The target is a DUF4388 domain-containing protein from unclassified Planctomycetota.

Target sequence: MPTLTRTAPALALDTEALYDLLMTAQTADKVTLLFRDGRILTGALLFNHFKGTGRLINVEEESSLDFAIGELRDVKL

Starting nanobody, numbered sequentially along the chain: QLQLVESGGGLVQAGGSMRLSCAASRNIGGLNMGWHRQAPGKQRELVAKILLLLTRYADSVKGRFTISRDNTKNTVYLQMNSLKVEDTAVYYCAAGDSETYKYYWGQGTQVTVSS

Folding the sequences together gives this model.
Amino acid sequence: MPTLTRTAPALALDTEALYDLLMTAQTADKVTLLFRDGRILTGALLFNHFKGTGRLINVEEESSLDFAIGELRDVKL
Amino acid sequence: QLQLVESGGGLVQAGGSMRLSCAASRNIGGLNMGWHRQAPGKQRELVAKILLLLTRYADSVKGRFTISRDNTKNTVYLQMNSLKVEDTAVYYCAAGDSETYKYYWGQGTQVTVSS
């Protein structure tokens, strides 16, 4: 499978950095998750550090998305 | 299942203080607890959140409001000082459970600040 269609590699934080950001980000009103597949999503964060999984919640639209930490490239507050 | 019941709201003059309480039906240790508010015609907004030792406040209330909790009483508090007319809203307690990914809301308590 050729991979040379990417124009530039995206910088991804290592897992320990993502973990630390996710633990702290749970108190933010909104957190932006940058996914390795290019999705960029914003909402309130619940994170289970034992499982390495979380849920991003859009309270206004009553919708949510579950994710695993390995799917993320970066976390922005 | 988690039930949240707010109390302590009412009428207060601008410049005054008020403390809200949120009693939970079970242990709140480890839960992401918070206060939100909704003024007439506005969207609900976060006021304060507490998780373990971490706290965060909306910019509009920093320095005036303090969130705290007493895990032995399963209760979260919001101390509101130097109240302004723009703080008038229904205040809601919220809890997020990172093990079940459920988010719970109380019924709200009215806070009215008169000038």

All structures and binding outcomes described here are computed predictions, not measurements.

## Mutant 1

In the binder's CDR3, aspartate 97 is changed to phenylalanine and glutamate 99 to threonine. The original residues only graze target Leu46 and Asn48, respectively. Following these mutations, the complex is predicted to be far less stable. No reliable binding geometry emerges, and such faint original contacts do not explain why.

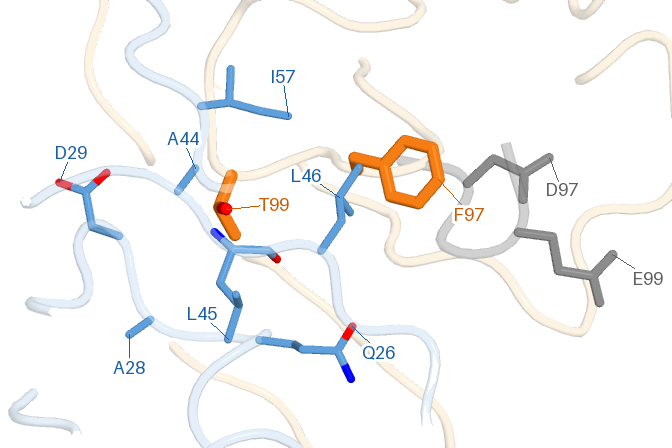
Aspartate 97 to phenylalanine and glutamate 99 to threonine, overlaid on the parent's pose near target Gln26 and Leu46, with old side chains gray, new ones orange and target residues blue. In every panel, a dashed line is a polar contact in that particular model; the text counts only contacts that most of the models share.

## Mutant 2

CDR3 tyrosine 101 is changed to serine and tyrosine 103 to valine. Tyr101 lies against target Leu46, Asn48, Gly54 and Arg55 and hydrogen-bonds along the Thr53 to Arg55 strand, while Tyr103 covers target Leu46 and Ile57. Scoring the pair suggests much poorer binding. The binder cannot be placed reliably, perhaps because smaller side chains leave this strand surface uncovered.

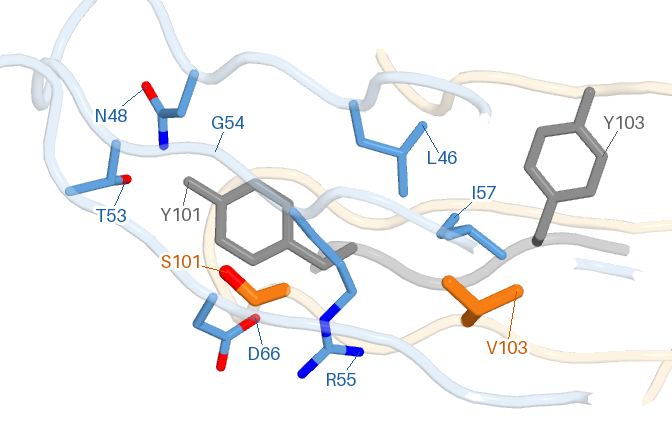
Tyrosine 101 to serine and tyrosine 103 to valine, near target Leu46, Arg55 and Ile57.

## Mutant 3

CDR2 arginine 56 and CDR3 glycine 96 are both changed to tyrosine. Arg56 hydrogen-bonds to target Thr27 and rests on Thr27 and Ala28, while Gly96 skims target Leu46. Versus the parent, this mutant is predicted to be a much weaker binder. Its placement is uncertain, and either new ring might crowd the interface.

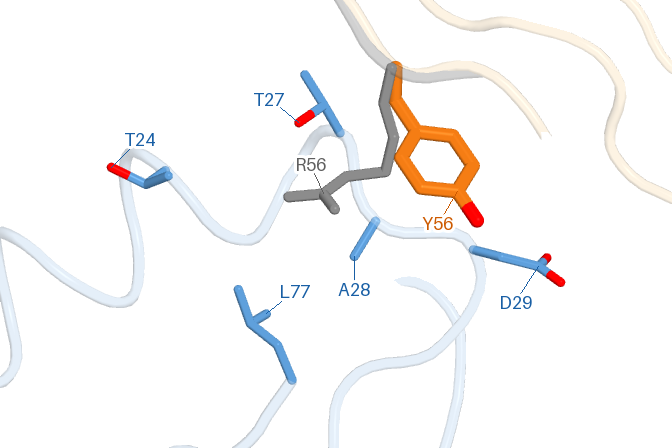
Arginine 56 to tyrosine, overlaid on the parent's pose near target Thr27 and Ala28.

## Mutant 4

Binder arginine 56 is changed to lysine and tyrosine 101 to glutamate, altering contacts with target Thr27 and the strands around Leu46. With both mutations, the modelled complex is far less stable. No clear binding mode is found, possibly because a carboxylate suits the nonpolar Leu46 poorly.

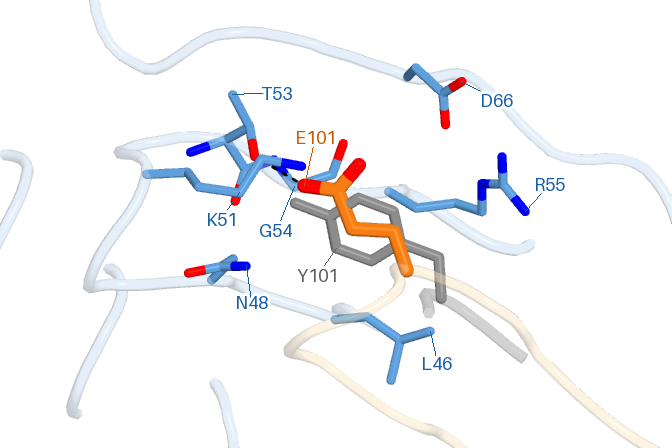
Tyrosine 101 to glutamate, near target Leu46, Arg55 and Asp66.

## Mutant 5

CDR3 glycine 96 is changed to tyrosine and threonine 100 to glutamate. The old residues make marginal contact with target Leu46 and Arg55, respectively. Modelling suggests much poorer binding, with no dependable docking. Both mutants containing Tyr96 fare badly, hinting at limited room, though neither isolates it.

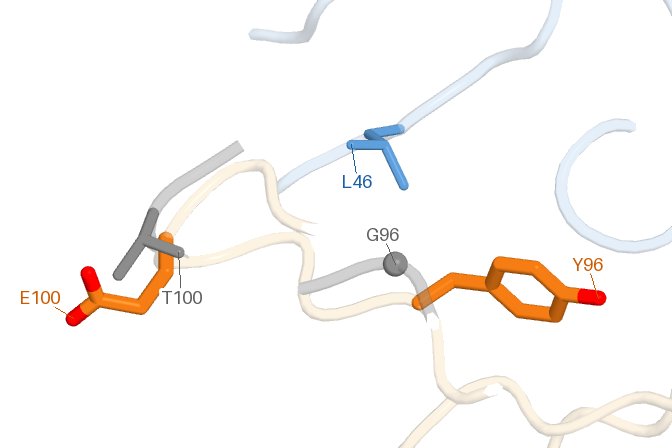
Glycine 96 to tyrosine and threonine 100 to glutamate, with target Leu46.

## Mutant 6

CDR2 arginine 56, which contacts target Ala28 and hydrogen-bonds to the backbone and side chain of Thr27, is changed to asparagine. Versus the parent, the mutant is predicted to be the stronger binder, and it becomes the new parent. Asn56 keeps the backbone bond and packing at target Thr27, although binder Ser98 loses its bond to target Gln26. A compact amide may serve this helix end with less flexibility to give up than arginine.

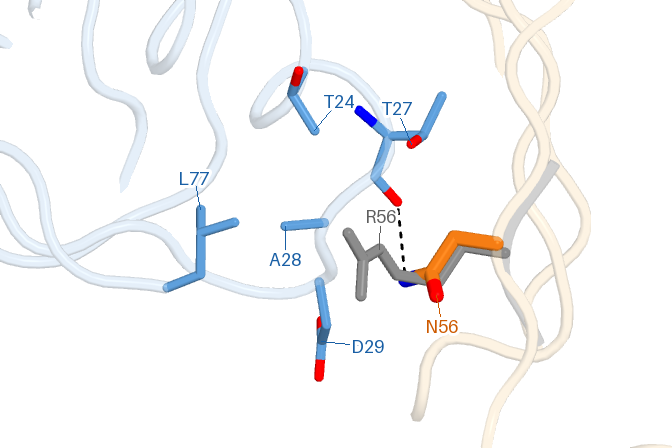
Arginine 56 to asparagine, near target Thr27 and Ala28.

## Mutant 7

CDR2 lysine 49 and CDR3 glutamate 99 are both changed to leucine. Lys49 leans on target Thr27, and Glu99 brushes target Asn48. Following these mutations, the computed complex is much less stable and has no well-defined arrangement. Either site may need a polar side chain.

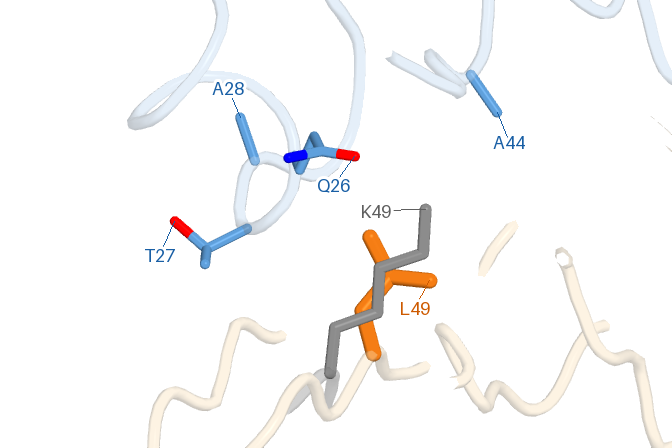
Lysine 49 to leucine, near target Gln26 and Thr27.

## Mutant 8

CDR2 threonine 55 is changed to histidine and CDR3 tyrosine 101 to glutamine. Thr55 scarcely reaches target Thr27, whereas Tyr101 spans the target strands around Leu46. Scoring predicts far poorer binding. The orientation is unresolved, and lost nonpolar contact at binder position 101 may contribute.

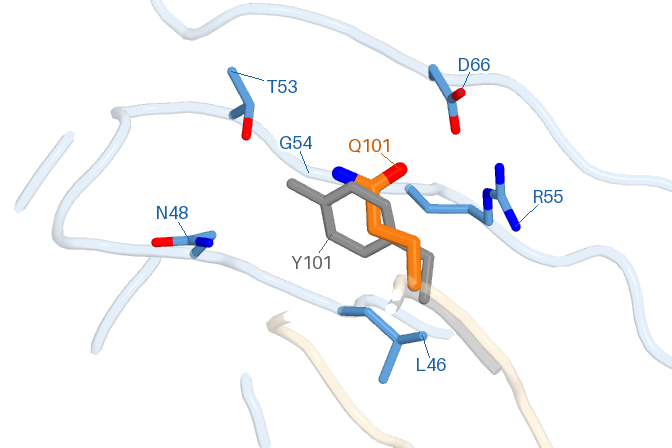
Tyrosine 101 to glutamine, near target Leu46, Thr53 and Arg55.

## Mutant 9

CDR3 tyrosine 103, which sits on target Leu46 and Ile57, is changed to phenylalanine. Versus the parent, this is expected to be the weaker binder. Phe103 makes no persistent target contact, so the hydroxyl may help position the ring in this version of the loop.

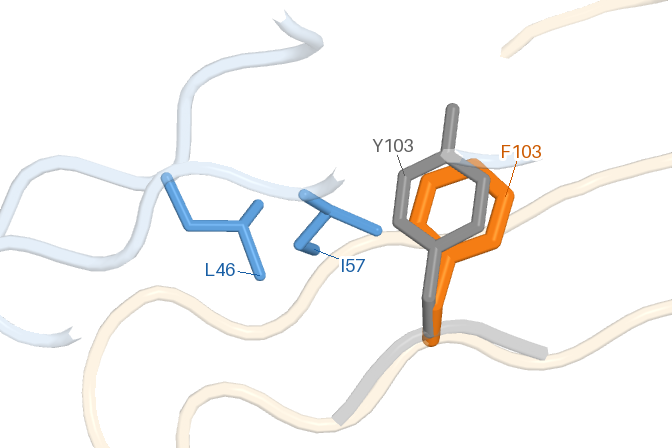
Tyrosine 103 to phenylalanine, near target Leu46 and Ile57.

## Mutant 10

CDR1 asparagine 32 is changed to histidine and CDR3 tyrosine 103 to isoleucine. Asn32 hydrogen-bonds to the target's Gln26 backbone, and Tyr103 covers target Leu46 and Ile57. After these mutations, predicted stability of the complex falls sharply. No trustworthy geometry remains, possibly because both contact sites are disturbed together.

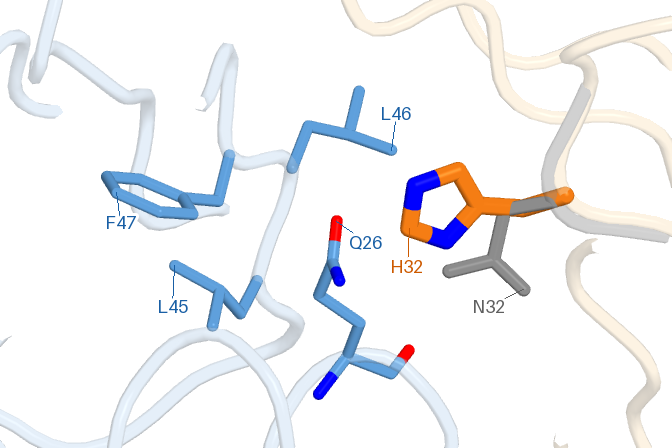
Asparagine 32 to histidine, near target Gln26 and Leu46.

## Mutant 11

CDR2 asparagine 56, which touches target Thr27 and bonds to its backbone, is changed to serine. Modelling this mutation suggests poorer binding. Ser56 makes the same contacts, so they do not explain the difference.

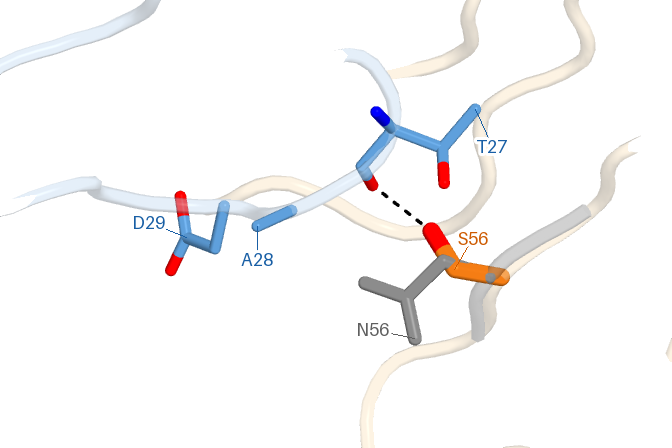
Asparagine 56 to serine, near target Thr27 and Ala28.

## Mutant 12

CDR2 leucine 54 is changed to glycine and CDR3 tyrosine 101 to leucine. Leu54 grazes target Met23, Thr24 and Thr27, while Tyr101 both covers and hydrogen-bonds to the target strands. Versus the parent, the mutant is predicted to bind more strongly, and both mutations are carried forward.

Leu101 gives up the side-chain hydrogen bonds but still lies against target Leu46, Gly54 and Arg55, and its backbone still bonds to Arg55. Binder Gln43 now meets target Glu60, binder Leu51 reaches target Thr27, and binder Lys49 bonds to the target's Gln26 backbone. Binder Asn32 and Ser98 lose their bonds to the target backbone, and Asn56 loses its packing. The binder seems to settle differently, and neither mutation can be credited from this comparison alone.

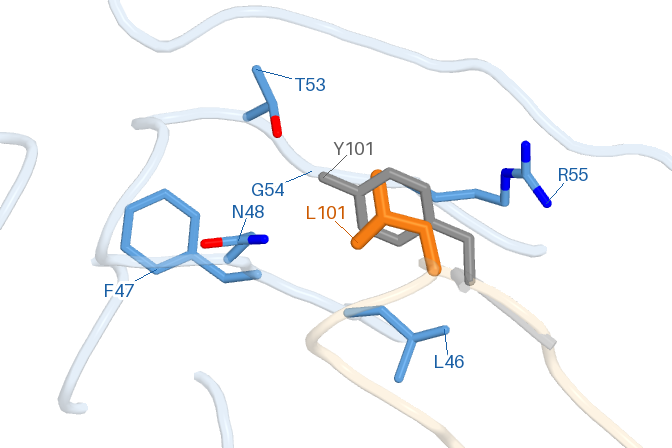
Tyrosine 101 to leucine, near target Leu46, Gly54 and Arg55.

## Mutant 13

CDR3 serine 98 is changed to proline and lysine 102 to glycine. Ser98 lightly touches target Gln26, Leu46, Phe47 and Asn48, and Lys102 skims target Leu46 and Arg55. Following these mutations, the modelled complex is more stable, and this mutant becomes the parent. Both new residues remain peripheral, while binder framework Arg44 gains contact with target Val59. The benefit may come from loop shape, since proline restricts the backbone and glycine permits unusual turns.

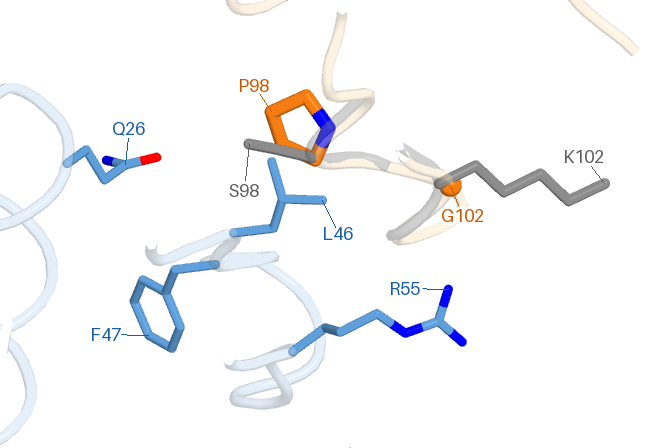
Serine 98 to proline and lysine 102 to glycine, near target Leu46, Phe47 and Arg55.

## Mutant 14

CDR1 glycine 30 is changed to aspartate and CDR2 leucine 53 to isoleucine. Gly30 has no lasting target contact, while Leu53 rests on target Gln26. Scoring predicts essentially unchanged binding, and the parent is kept. Neither new residue engages the target consistently, suggesting that the Leu53 contact is dispensable.

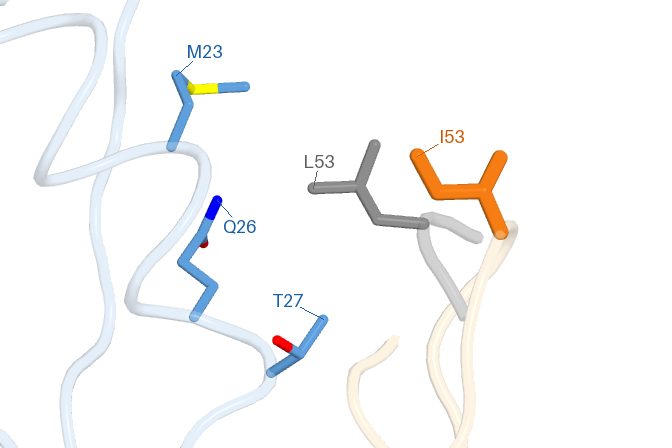
Leucine 53 to isoleucine, near target Met23, Gln26 and Thr27.

## Mutant 15

Binder glycine 30 is changed to aspartate and tyrosine 103 to phenylalanine. Of the old residues, only Tyr103 steadily contacts the target, at Leu46 and Ile57. Versus the parent, this is predicted to be about as good a binder, and it is not adopted. Asp30 stays out of contact, but unlike in mutant 9, Phe103 retains the packing. The altered CDR3 may now position the ring without its hydroxyl.

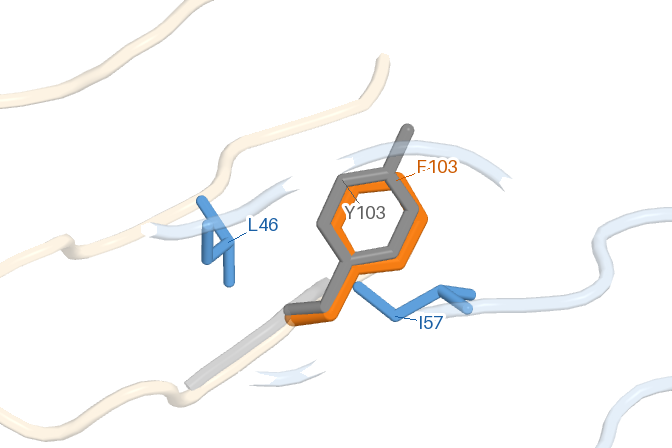
Tyrosine 103 to phenylalanine, beside target Leu46 and Ile57.

## Mutant 16

CDR3 leucine 101, which lies against target Leu46, Gly54 and Arg55, is changed back to tyrosine. Following this reversion, the computed complex is less stable. Tyr101 regains its hydrogen bonds to target Thr53 and Gly54, but binder Tyr103 loses target Leu46 and binder Arg44 loses target Val59. Leucine is thus preferred in this parent, probably because the larger ring makes its contacts at the expense of packing elsewhere.

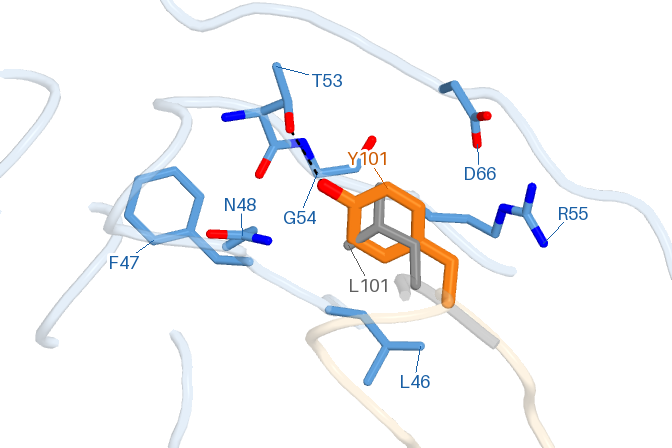
Leucine 101 to tyrosine, near target Leu46, Thr53 and Gly54.

## Mutant 17

Binder asparagine 56 is changed to arginine and tyrosine 103 to leucine. Asn56 bonds to the target's Thr27 backbone, and Tyr103 covers target Leu46 and Ile57. Modelling suggests much poorer binding. Arg56 touches Thr27 without that bond, and Leu103 reaches only Ile57. Binder Lys49 gains contact with target Thr27, while binder Leu53 leaves target Gln26. The missing bond and reduced coverage of Leu46 may both contribute.

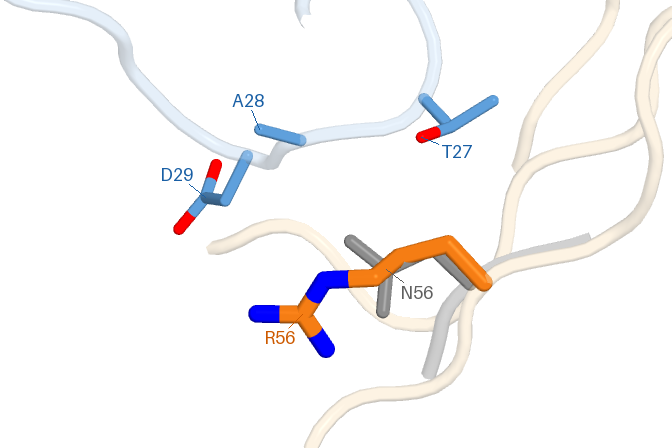
Asparagine 56 to arginine, near target Thr27 and Ala28.

## Mutant 18

CDR3 proline 98 is changed to serine and leucine 101 to glutamate. Pro98 brushes target Leu46, Phe47 and Asn48, while Leu101 rests on target Leu46, Gly54 and Arg55. Versus the parent, this is expected to be a far weaker binder. No convincing placement is found, plausibly because the loop loosens while a charge replaces a nonpolar contact.

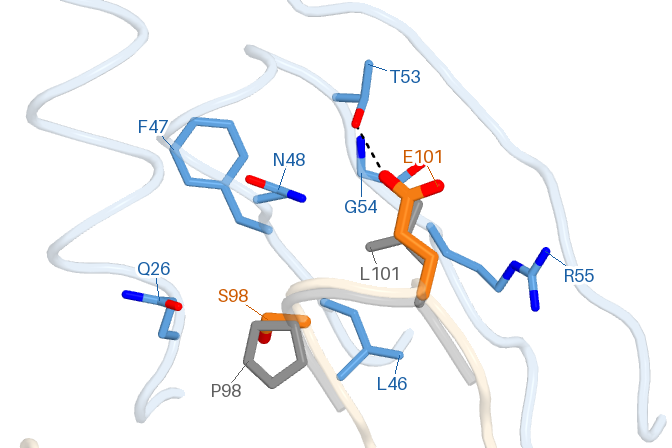
Proline 98 to serine and leucine 101 to glutamate, near target Leu46, Phe47 and Arg55.

## Mutant 19

At the same CDR3 sites over target Leu46, proline 98 is changed to methionine and leucine 101 to glutamine. Following these mutations, the complex is predicted to be far less stable. The Met98 backbone bonds to target Asn48, and Gln101 hydrogen-bonds to target Thr53, Gly54, Arg55 and Asp66 but no longer covers Leu46. Added polar contacts apparently cannot offset losing that packing, the proline, or both.

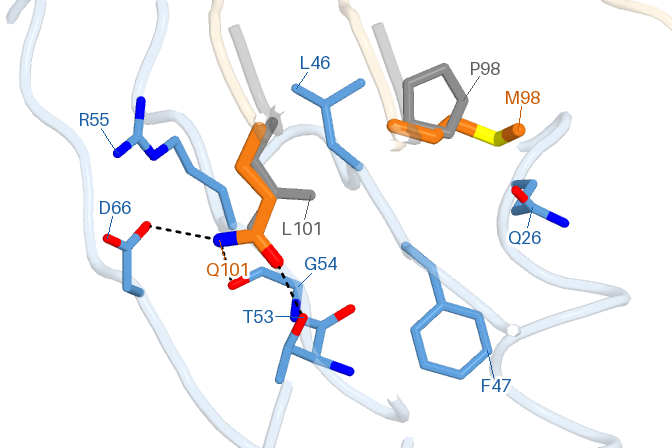
Proline 98 to methionine and leucine 101 to glutamine, near target Leu46, Thr53 and Asp66.

## Final design and target preferences

The best design is mutant 13, predicted to bind far better than the starting nanobody. It carries leucine 54 to glycine, arginine 56 to asparagine, serine 98 to proline, tyrosine 101 to leucine and lysine 102 to glycine.

Final sequence: QLQLVESGGGLVQAGGSMRLSCAASRNIGGLNMGWHRQAPGKQRELVAKILLLGTNYADSVKGRFTISRDNTKNTVYLQMNSLKVEDTAVYYCAAGDPETLGYYWGQGTQVTVSS

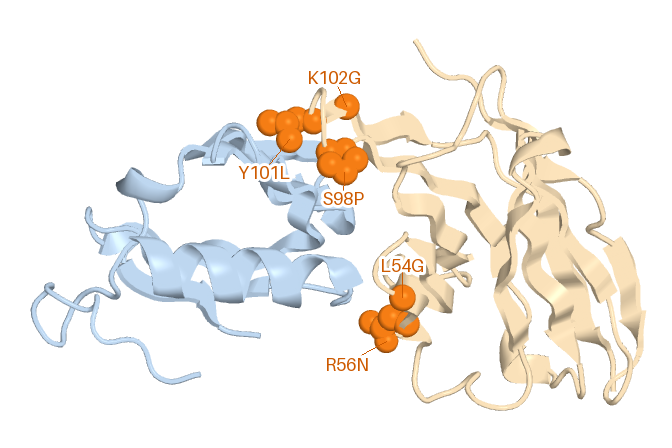
The final complex, with the target pale blue, the binder pale orange and side chains that differ from the start as orange spheres.

The predictions favor nonpolar coverage of the target strands around Leu46 and Ile57. Binder position 101 does best with leucine, and position 103 with an aromatic ring, most dependably tyrosine. The backbones of binder Glu99 and Leu101 supply hydrogen bonds to target Asn48 and Arg55, and Pro98 and Gly102 are favored as a pair, probably for loop shape.

Around target Gln26 and Thr27, the predictions favor asparagine at binder position 56 and retain Lys49, both bonding to the target backbone, with Leu51 packed alongside. Binder framework residues complete the interface: Gln43 meets target Glu60, Arg44 and Trp105 meet target Val59, and the binder's own Leu46 meets target Asp29.

The predictions disfavor serine, glutamate or glutamine at binder position 101, aliphatic residues at 103 and bulky rings at 96 or 97, although all of this evidence comes from double mutants. They also argue against gaining hydrogen bonds at the cost of packing on target Leu46.